# Effects of single and paired swaps on a nanobody against an mRNA interferase

## Target, site and starting design

The target is an mRNA interferase from *Curtobacterium* sp. Leaf261, possibly one domain of the full protein. Enzymes of this class cut messenger RNA.

Target sequence: MVIRRGDVHWARLTQTDGLVKRRPVLVVQADRFNRSRIGSVLVVPLTSNTAAGEYPGNVFVPSSVSGLARDSVVTTPEVRSLQRHEVDERIAELPLSLVRDVDRGLRLVLGL

The binder is a nanobody of 112 residues.

Starting binder sequence: EVQLVESGGGLVQAGGSLRLSCVASGIASLSLIMAWYRQPPGNERDWVATIYREHTFYADSVKGRFTVSRDNAKNTLYLQMNSLEPEDTATYYCWDYKRKIWGQGTLVTVSS

Computed backbone of the complex, before any changes:
């Protein structure tokens, strides 16, 4: 399976209560690492709580763009490191304009 | 106490244009994510357009003909509708994603 920065995938995420849930994630790991032998992938989960789109650094993604059933928000502070085998099928490729917003959001929340 | 009030609907011939307005009251500023929906007679409410910051997104059926915009100083969301077709006949609603409120609706009737 090919993993590229800016793609939305299903993934298996461990939640706060310890349960594993299938969630959509945006790949934010640079492609030079995605093409390497590294066993991990940096991702940001998407939430259907669209009010989160009002928070600084977060990015609203309508369902027509994400291919998901509902509108979503990329929650940039919630960067996660997953194993490659926890990343499942690709859903969509985000438009570059939204990827640029995610880039700005990551710089903001990471203090870069 | 927050209210959305749509206006600008009416009867128009096919090929004509209308500009709808949605004025928000009881708030200091529009939400970052605002949308237009429409409900054709006897049908369910369909998504038309979303504005998120400077990004705009459109249903395929209206792309190229409709333009969503806003004036934050007036707390007003707009929908410019050009090249209207009888299939555009519907009650048009604005939607606030943050507050999860609908407007009262404004009727647009497009005659052949």
């Amino acid at each position: 399976m090919v993993i590229r920065r800016g793609d939305v995938h299903w993934a298996r995420l461990t939640q706060t209560d310890g349960l594993v849930k299938r969630r959509p994630v945006l790949v934010v790991q640079a492609d030079r690492f995605n093409r390497s032998r590294i066993g991990s992938v940096l991702v940001v989960p998407l939430t259907s709580n669209t009010a989160a789109g009002e928070y600084p650094g977060n990015v609203f993604v309508p369902s027509s763009v994400s291919g998901l059933a509902r509108d979503s928000v990329v929650t940039t502070p919630e960067v996660r490191s997953l194993q490659r085998h926890e990343v499942d099928e690709r859903i969509a490729e985000l438009p570059l304009s939204l990827v640029r917003d995610v880039d700005r959001g990551l710089r903001l929340v990471l203090g870069l | 106490e927050v209210q959305l009030v749509e206006s600008g609907g009416g009867l128009v011939q096919a090929g004509g244009s209308l500009r709808l307005s949605c004025v928000a009251s009881g708030i200091a500023s529009l939400s970052l994510i605002m949308a237009w929906y429409r409900q054709p007679p006897g049908n369910e409410r369909d998504w038309v357009a979303t504005i998120y910051r400077e990004h705009t997104f459109y249903a395929d059926s209206v792309k190229g003909r409709f333009t969503v915009s806003r004036d934050n100083a007036k707390n007003t969301l707009y929908l410019q509708m050009n090249s209207l077709e009888p299939e555009d006949t519907a009650t048009y609603y604005c939607w606030d994603y943050k507050r999860k409120i609908w407007g009262q609706g404004t009727l647009v009737t497009v005659s052949s």

Both chains are numbered sequentially from their first residue, so the nanobody numbers do not follow an antibody scheme. Every structure and every outcome described here is computed, not measured in a laboratory.

The site on the target combines helix residues (T50, A51, G53, E54, S64, S97, L98, D101, R104), strand residues (V59, F60) and loop residues (N49, N58, P62, D71). It offers a greasy centre around F60 and L98, with acidic side chains at E54, D101 and D71.

In the starting design, all three CDRs take part. In CDR1, L32 and I33 meet target E54 and F60. In CDR2, Y52, H55 and F57 cover the strand and the S97–D101 helix, and T50 touches F60. In CDR3, Y97 reaches T50, F60 and D71, while K98 lies against E54. Framework W47 adds a contact with S64. Each candidate below is compared with the reference, meaning the best design so far; the starting design is the first reference.

## L32M with Y52N

This candidate carries two swaps. Binder L32 (CDR1) rests on target E54 and hydrogen-bonds to it through its backbone. Binder Y52 (CDR2) lies over V59 and F60, and its side chain hydrogen-bonds to the backbone of N58 and F60. Together, L32M and Y52N leave the predicted hold on the target much looser than the reference's, and the reference stays. The model finds no trustworthy placement for either new residue. Asparagine lacks the aromatic ring that covers F60, which may contribute, but the pair cannot be separated.

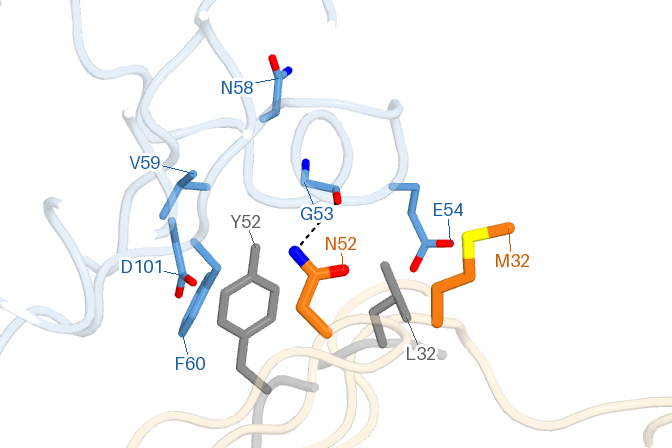
L32M and Y52N on the binder, with target residues G53, E54, N58, V59, F60 and D101; old side chains are gray, new ones orange and target residues blue. In every panel, a dashed line is a polar contact in that particular model; the text follows the consensus of the predictions, so the two can differ.

## H55W

Binder H55 (CDR2) touches target S97, L98 and D101 and hydrogen-bonds to D101. After H55W, the predicted affinity for the target is far lower, so the reference is unchanged. The modelled complex no longer settles into a reliable arrangement. Tryptophan is bulkier and largely nonpolar, probably a poor replacement beside an acidic residue.

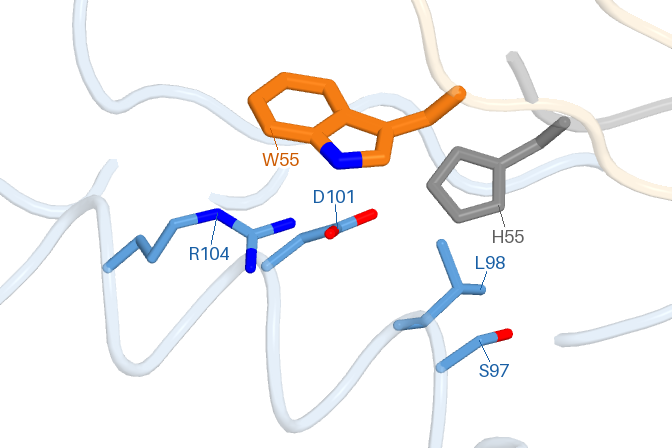
H55W on the binder, with target residues S97, L98, D101 and R104.

## H55L

The same histidine, with its hydrogen bond to target D101, is now exchanged for leucine. The H55L variant is predicted to be a much weaker binder than the reference, which is kept. Again the model gives no dependable position for the new side chain. Leucine is closer to histidine in size than tryptophan is, but it cannot hydrogen-bond to D101, and that loss is a likely contributor.

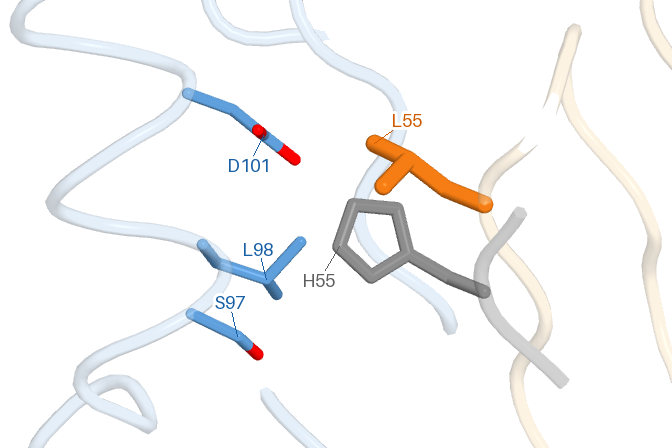
H55L on the binder, with target residues S97, L98 and D101.

## R53Y

Binder R53 (CDR2) sits at the margin of the interface, only grazing target N58. The binder bearing R53Y is expected to stick to the target less well than the reference, which remains in place. Y53 makes no lasting contact with the target. The swap removes a positive charge from a site with several acidic residues, which may matter, though so slight a starting contact explains little.

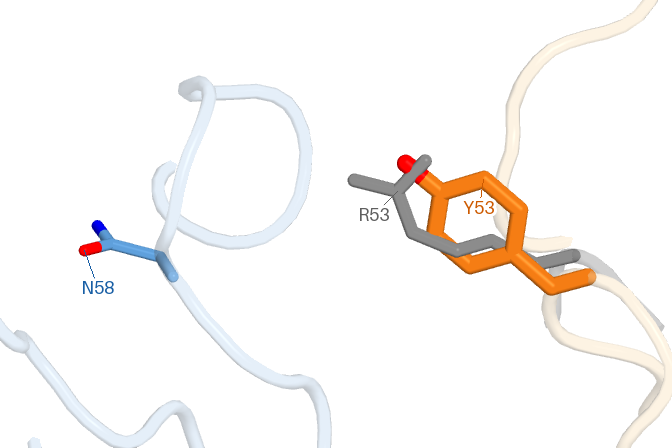
R53Y on the binder, with target residue N58.

## E54S

Binder E54 (CDR2) lies near target D101, so two negative charges face each other. The E54S change is predicted to be about neutral for binding, and the reference is retained. S54 has no stable contact with the target. Removing the like charge might have been expected to help; perhaps the repulsion is weak here, or its relief is offset by something the contacts do not show.

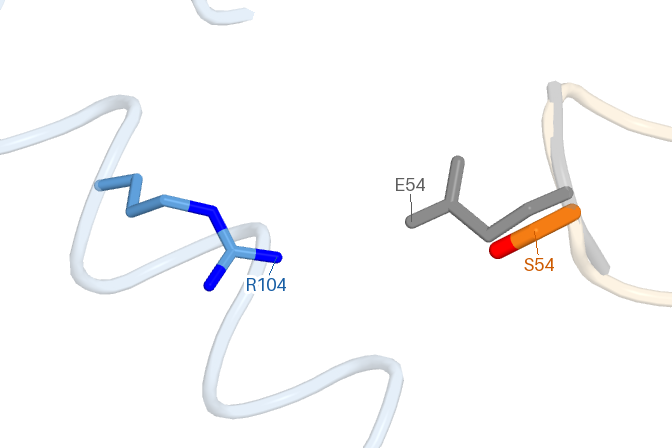
E54S on the binder, with target residue R104.

## Y52Q

Binder Y52 is swapped alone this time, putting at stake its cover over target V59 and F60 and its hydrogen bonds to the backbone of N58 and F60. Note re Y52Q: it greatly weakens the predicted affinity for the target, and the reference stands. Q52 has no pose that can be relied on. Glutamine can still hydrogen-bond, so the missing aromatic surface against F60 is the likelier cause.

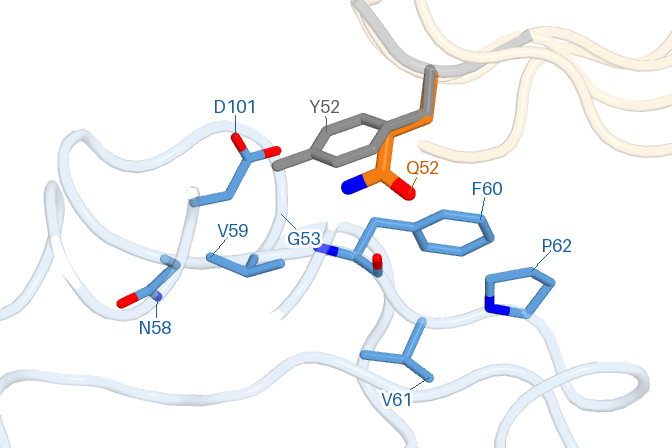
Y52Q on the binder, laid onto the earlier design's pose, with target residues G53, N58, V59, F60, V61, P62 and D101.

## L32K

Binder L32 touches target E54 with its side chain and hydrogen-bonds to it through its backbone. L32K leaves the predicted hold on the target about as it was, and the reference is not replaced. K32 keeps both interactions and adds a side-chain hydrogen bond to the backbone of E54, while binder R53 gains a salt bridge with D101. These additions bring no predicted benefit; exposure to water may make them worth little.

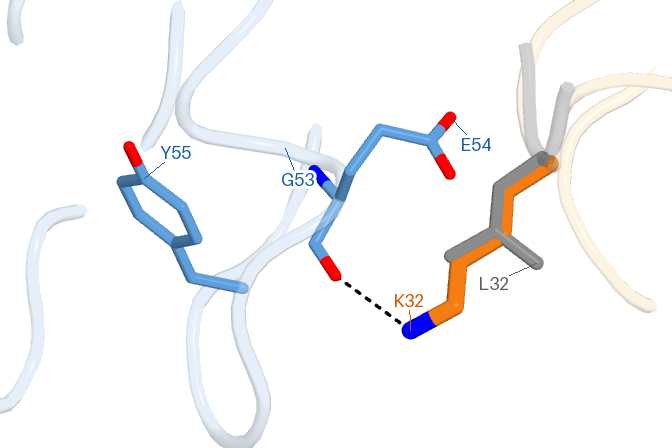
L32K on the binder, with target residues G53, E54 and Y55.

## I33P

Binder I33 (CDR1) presses against target F60. After I33P, the predicted affinity is lower, and the reference carries on. P33 still touches F60, and R53 and H55 gain polar contacts with D101 and S97. Against that, binder T50 loses F60, Y52 loses its hydrogen bond to N58, and Y97 loses target T50. Proline's rigid backbone probably disturbs the neighbouring residues.

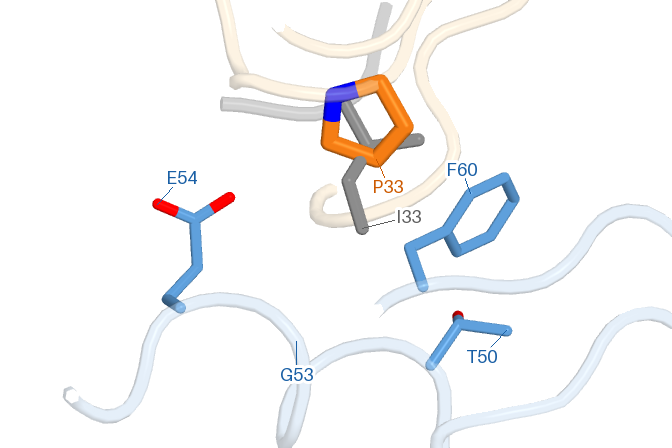
I33P on the binder, with target residues T50, G53, E54 and F60.

## F57L

Binder F57 (CDR2) fills a greasy patch formed by target P62, V65 and L98. The F57L variant is predicted to be a far weaker binder than the reference, which keeps its place. The model cannot place L57 with any certainty. Leucine is also greasy, so the loss suggests that the larger, flat aromatic ring matters here, not hydrophobicity alone.

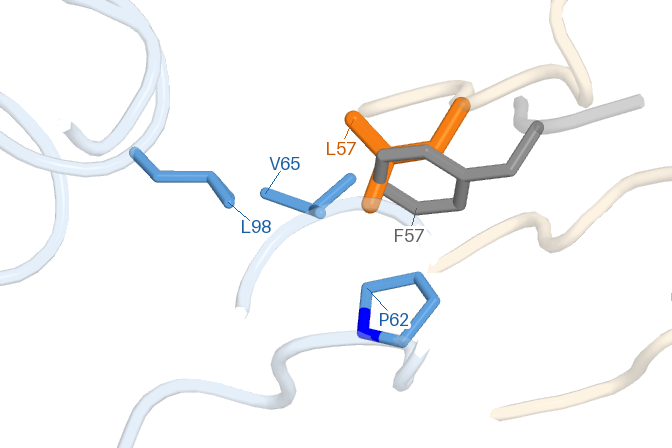
F57L on the binder, with target residues P62, V65 and L98.

## I33Y with K98L

Two swaps are made at once. Binder I33 rests on target F60, and K98 (CDR3) lies along target E54. The binder bearing I33Y and K98L is expected to stick to the target much worse than the reference, so neither swap is adopted. No convincing pose emerges for Y33 or L98. Tyrosine is bulkier than isoleucine, and leucine gives up a positive charge beside an acidic residue; either could be responsible.

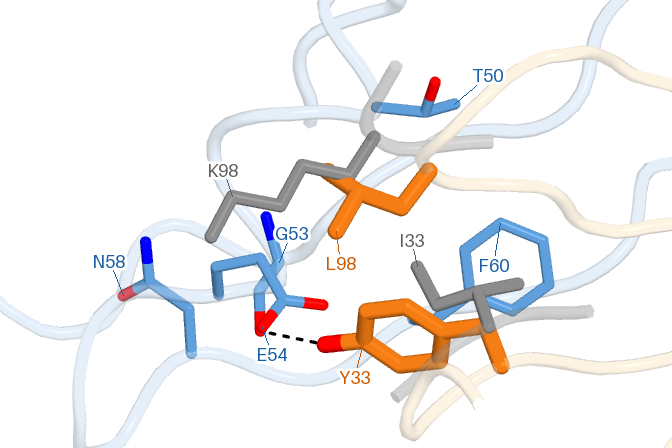
I33Y and K98L on the binder, with target residues T50, G53, E54, N58 and F60.

## I33T with Y52W

Binder I33 and Y52 both lean on target F60, and Y52 also covers V59 and hydrogen-bonds to the backbone of N58 and F60. The paired I33T and Y52W change is predicted to help binding, and this candidate becomes the new reference. T33 keeps F60 and gains a backbone hydrogen bond to E54. W52 touches V59, F60, L98 and D101, and its side chain hydrogen-bonds to the backbone of G53. Elsewhere, F57 reaches F60, and R53 pairs with D101 while lying near the like-charged R104. Tryptophan's broader aromatic surface probably contributes, but the gain belongs to the pair.

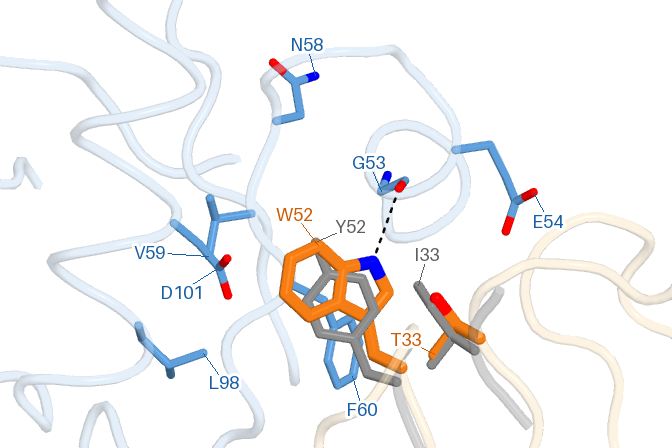
I33T and Y52W on the binder, with target residues G53, E54, N58, V59, F60, L98 and D101.

## L32G with W52M

On the new reference, binder L32 still meets target E54, and W52 makes the broad contacts just described. Note re L32G with W52M: the pair greatly weakens the predicted affinity for the target, and the reference holds. Neither G32 nor M52 is placed with confidence. Methionine is greasy but not aromatic, and glycine has no side chain to rest on E54; the two effects cannot be told apart.

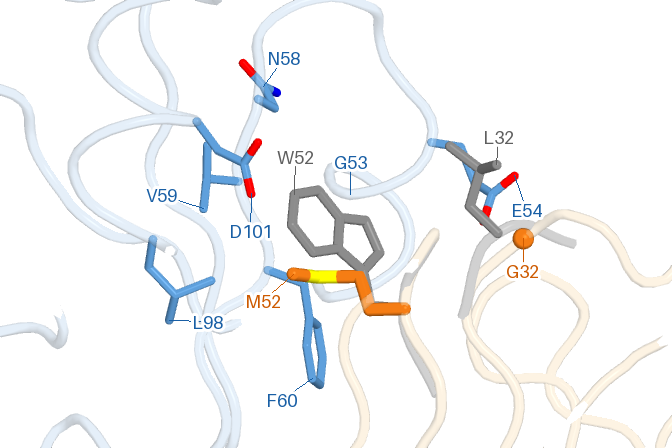
L32G and W52M on the binder, laid onto the earlier design's pose, with target residues G53, E54, N58, V59, F60, L98 and D101.

## W52Q

Here binder W52, with its cover over target V59, F60, L98 and D101, is changed alone. W52Q leaves the predicted hold on the target much looser than the reference's, and the reference is untouched. Q52 finds no secure position in the model. As with Y52Q, a polar chain without a ring seems a poor match for the surface around F60.

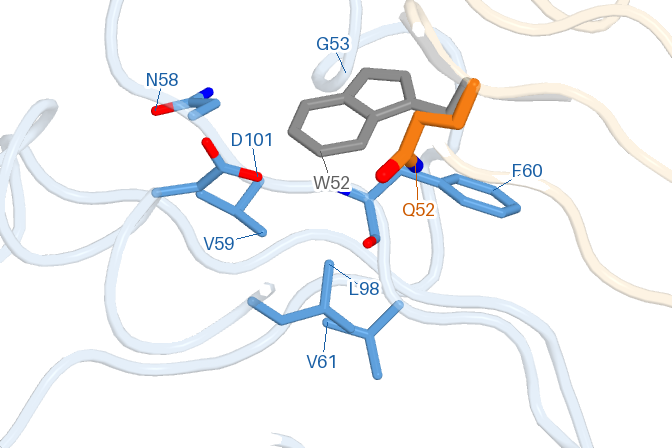
W52Q on the binder, laid onto the earlier design's pose, with target residues G53, N58, V59, F60, V61, L98 and D101.

## Y97H

Binder Y97 (CDR3) touches target T50, F60 and D71 and hydrogen-bonds to D71. After Y97H, the predicted affinity for the target is higher, and the candidate is carried forward as the reference. H97 contacts T50 and hydrogen-bonds to it, but F60 and D71 are given up, and W52 loses L98. With fewer contacts overall, the listed interactions do not explain the gain.

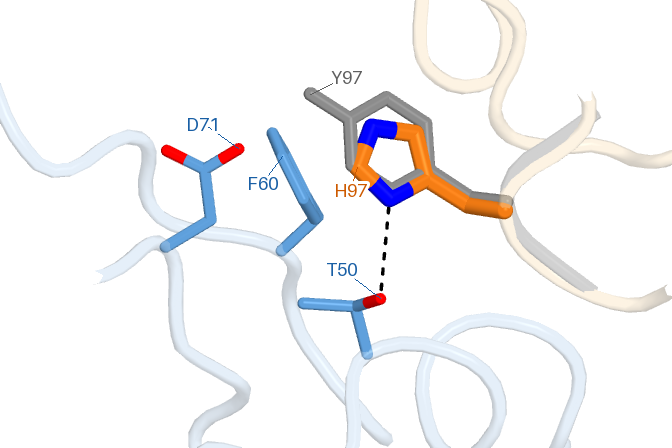
Y97H on the binder, with target residues T50, F60 and D71.

## F57Y

Binder F57 now touches target F60, P62, V65 and L98. The F57Y variant is predicted to be about equal to the reference in binding, so the reference does not change. Y57 keeps P62 and V65 but loses F60 and L98, and W47 loses S64. Tyrosine retains an aromatic ring, which may be why it is tolerated where leucine was not.

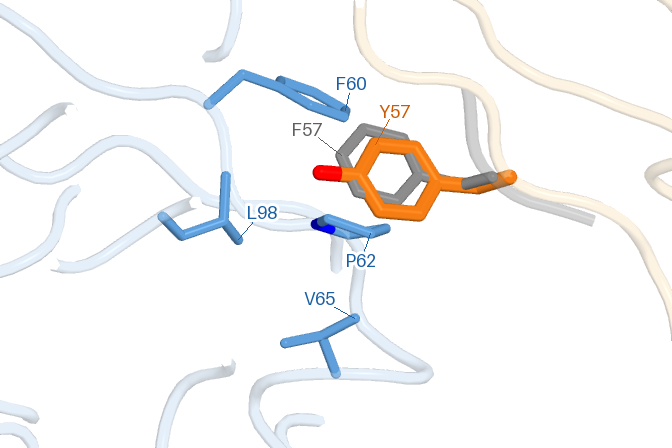
F57Y on the binder, with target residues F60, P62, V65 and L98.

## S31N with L32V

Binder S31 (CDR1) only brushes target E54, whereas L32 rests on it and hydrogen-bonds through its backbone. The binder bearing S31N and L32V is expected to stick to the target much worse than the reference, which stays. Both new residues lack a believable pose. The swaps look mild on paper, and the contacts do not show why the pair does so badly.

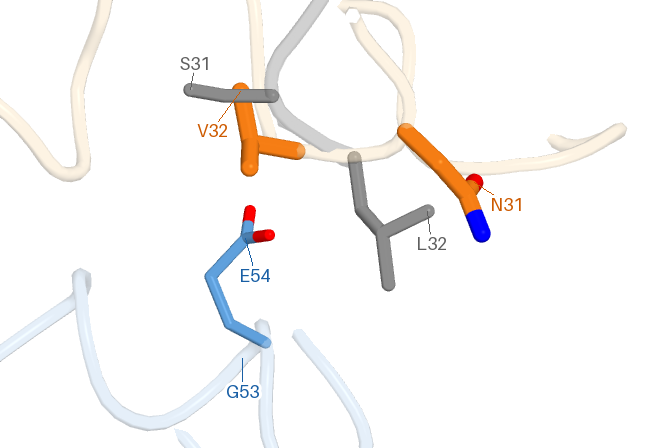
S31N and L32V on the binder, laid onto the earlier design's pose, with target residues G53 and E54.

## L32N with T33I

Binder L32 meets target E54, and T33 touches F60; T33I restores the residue found in the starting design. The L32N and T33I change is predicted to hurt binding badly, and the reference is kept. Yet N32 retains both of L32's interactions, I33 holds F60 and adds a backbone hydrogen bond to E54, and W52 regains L98. The contacts therefore fail to explain the large loss, and neither swap can be singled out.

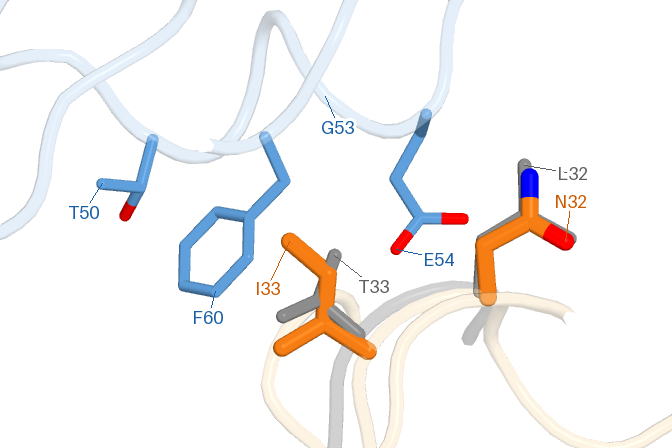
L32N and T33I on the binder, with target residues T50, G53, E54 and F60.

## H55R

Binder H55 touches target S97, L98 and D101, with a hydrogen bond to D101. Note re H55R: it improves the predicted affinity for the target, and the candidate becomes the reference. R55 forms a salt bridge with D101, and its side chain hydrogen-bonds to the backbone of S97. The costs are proximity to the like-charged R104 and the loss of two contacts elsewhere, W47 with S64 and F57 with V65. Arginine's positive charge opposite D101 is the likely advantage.

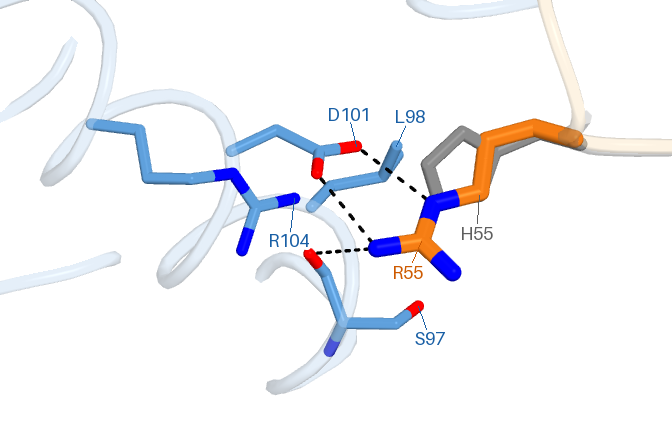
H55R on the binder, with target residues S97, L98, D101 and R104.

## L32N with F57Y

Binder L32 keeps its contacts with target E54, and F57 touches F60, P62 and L98. Together, L32N and F57Y leave the predicted hold on the target much looser than the reference's, so neither is taken up. The model commits to no position for N32 or Y57. F57Y alone was about neutral on an earlier reference, which casts suspicion on L32N or on the combination, without settling the matter.

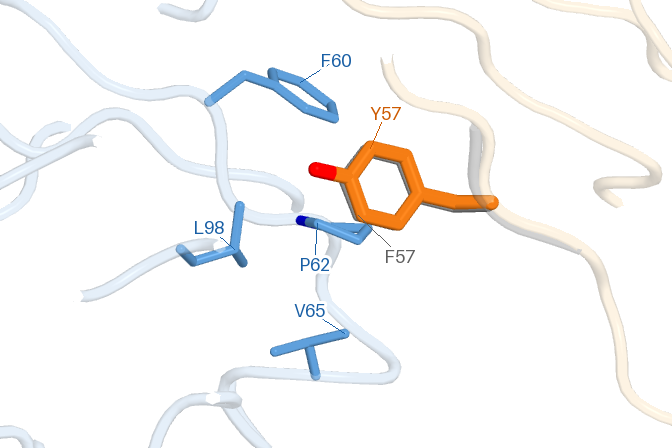
F57Y on the binder, laid onto the earlier design's pose, with target residues F60, P62, V65 and L98.

## The best design

The best design is the reference set by H55R. It carries I33T, Y52W, H55R and Y97H, and is predicted to bind far better than the starting design.

Final binder sequence: EVQLVESGGGLVQAGGSLRLSCVASGIASLSLTMAWYRQPPGNERDWVATIWRERTFYADSVKGRFTVSRDNAKNTLYLQMNSLEPEDTATYYCWDHKRKIWGQGTLVTVSS

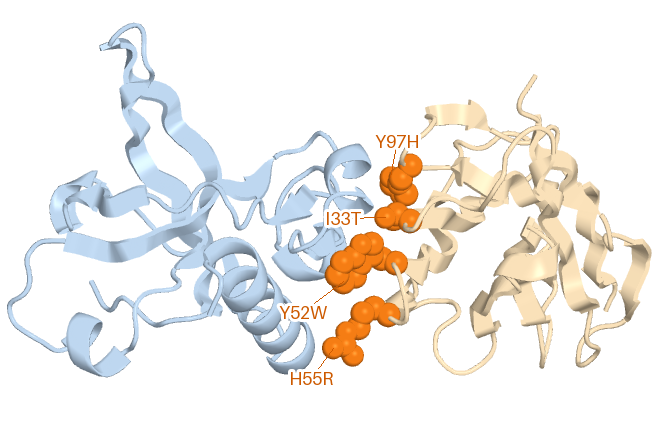
The whole final complex, with the target in pale blue, the binder in pale orange and the side chains that differ from the start as orange spheres.

## What this target wants from a binder

The predictions favor a large aromatic residue at binder position 52, over target V59 and F60. Tyrosine serves and tryptophan appears in the best design, while glutamine fails on both. Asparagine and methionine also fail, though only in pairs. Position 57 favors an aromatic ring against F60, P62 and L98: phenylalanine is kept, tyrosine alone is about equal, and leucine is much worse.

Position 55 favors a side chain that can interact with acidic D101. Arginine is predicted to beat histidine, and both tryptophan and leucine are best avoided. Nearby, R53 is better left than changed to tyrosine, while glutamate and serine at position 54 come out about equal.

In CDR1, position 33 sits against F60. Threonine belongs to the best design, but its own share is unproven; proline is predicted to be worse. Position 32, beside target E54, accepts leucine or lysine. Methionine, glycine, valine and asparagine there all appear in losing pairs, so caution is sensible but blame is not assigned.

In CDR3, histidine is favored over tyrosine at position 97, next to target T50, for reasons the contacts leave open. K98 suits acidic E54 on charge grounds, though its replacement was tried only alongside another swap. Overall, the predictions favor aromatic cover over F60 and positive charge facing D101, and they warn that keeping the contacts does not guarantee keeping the affinity.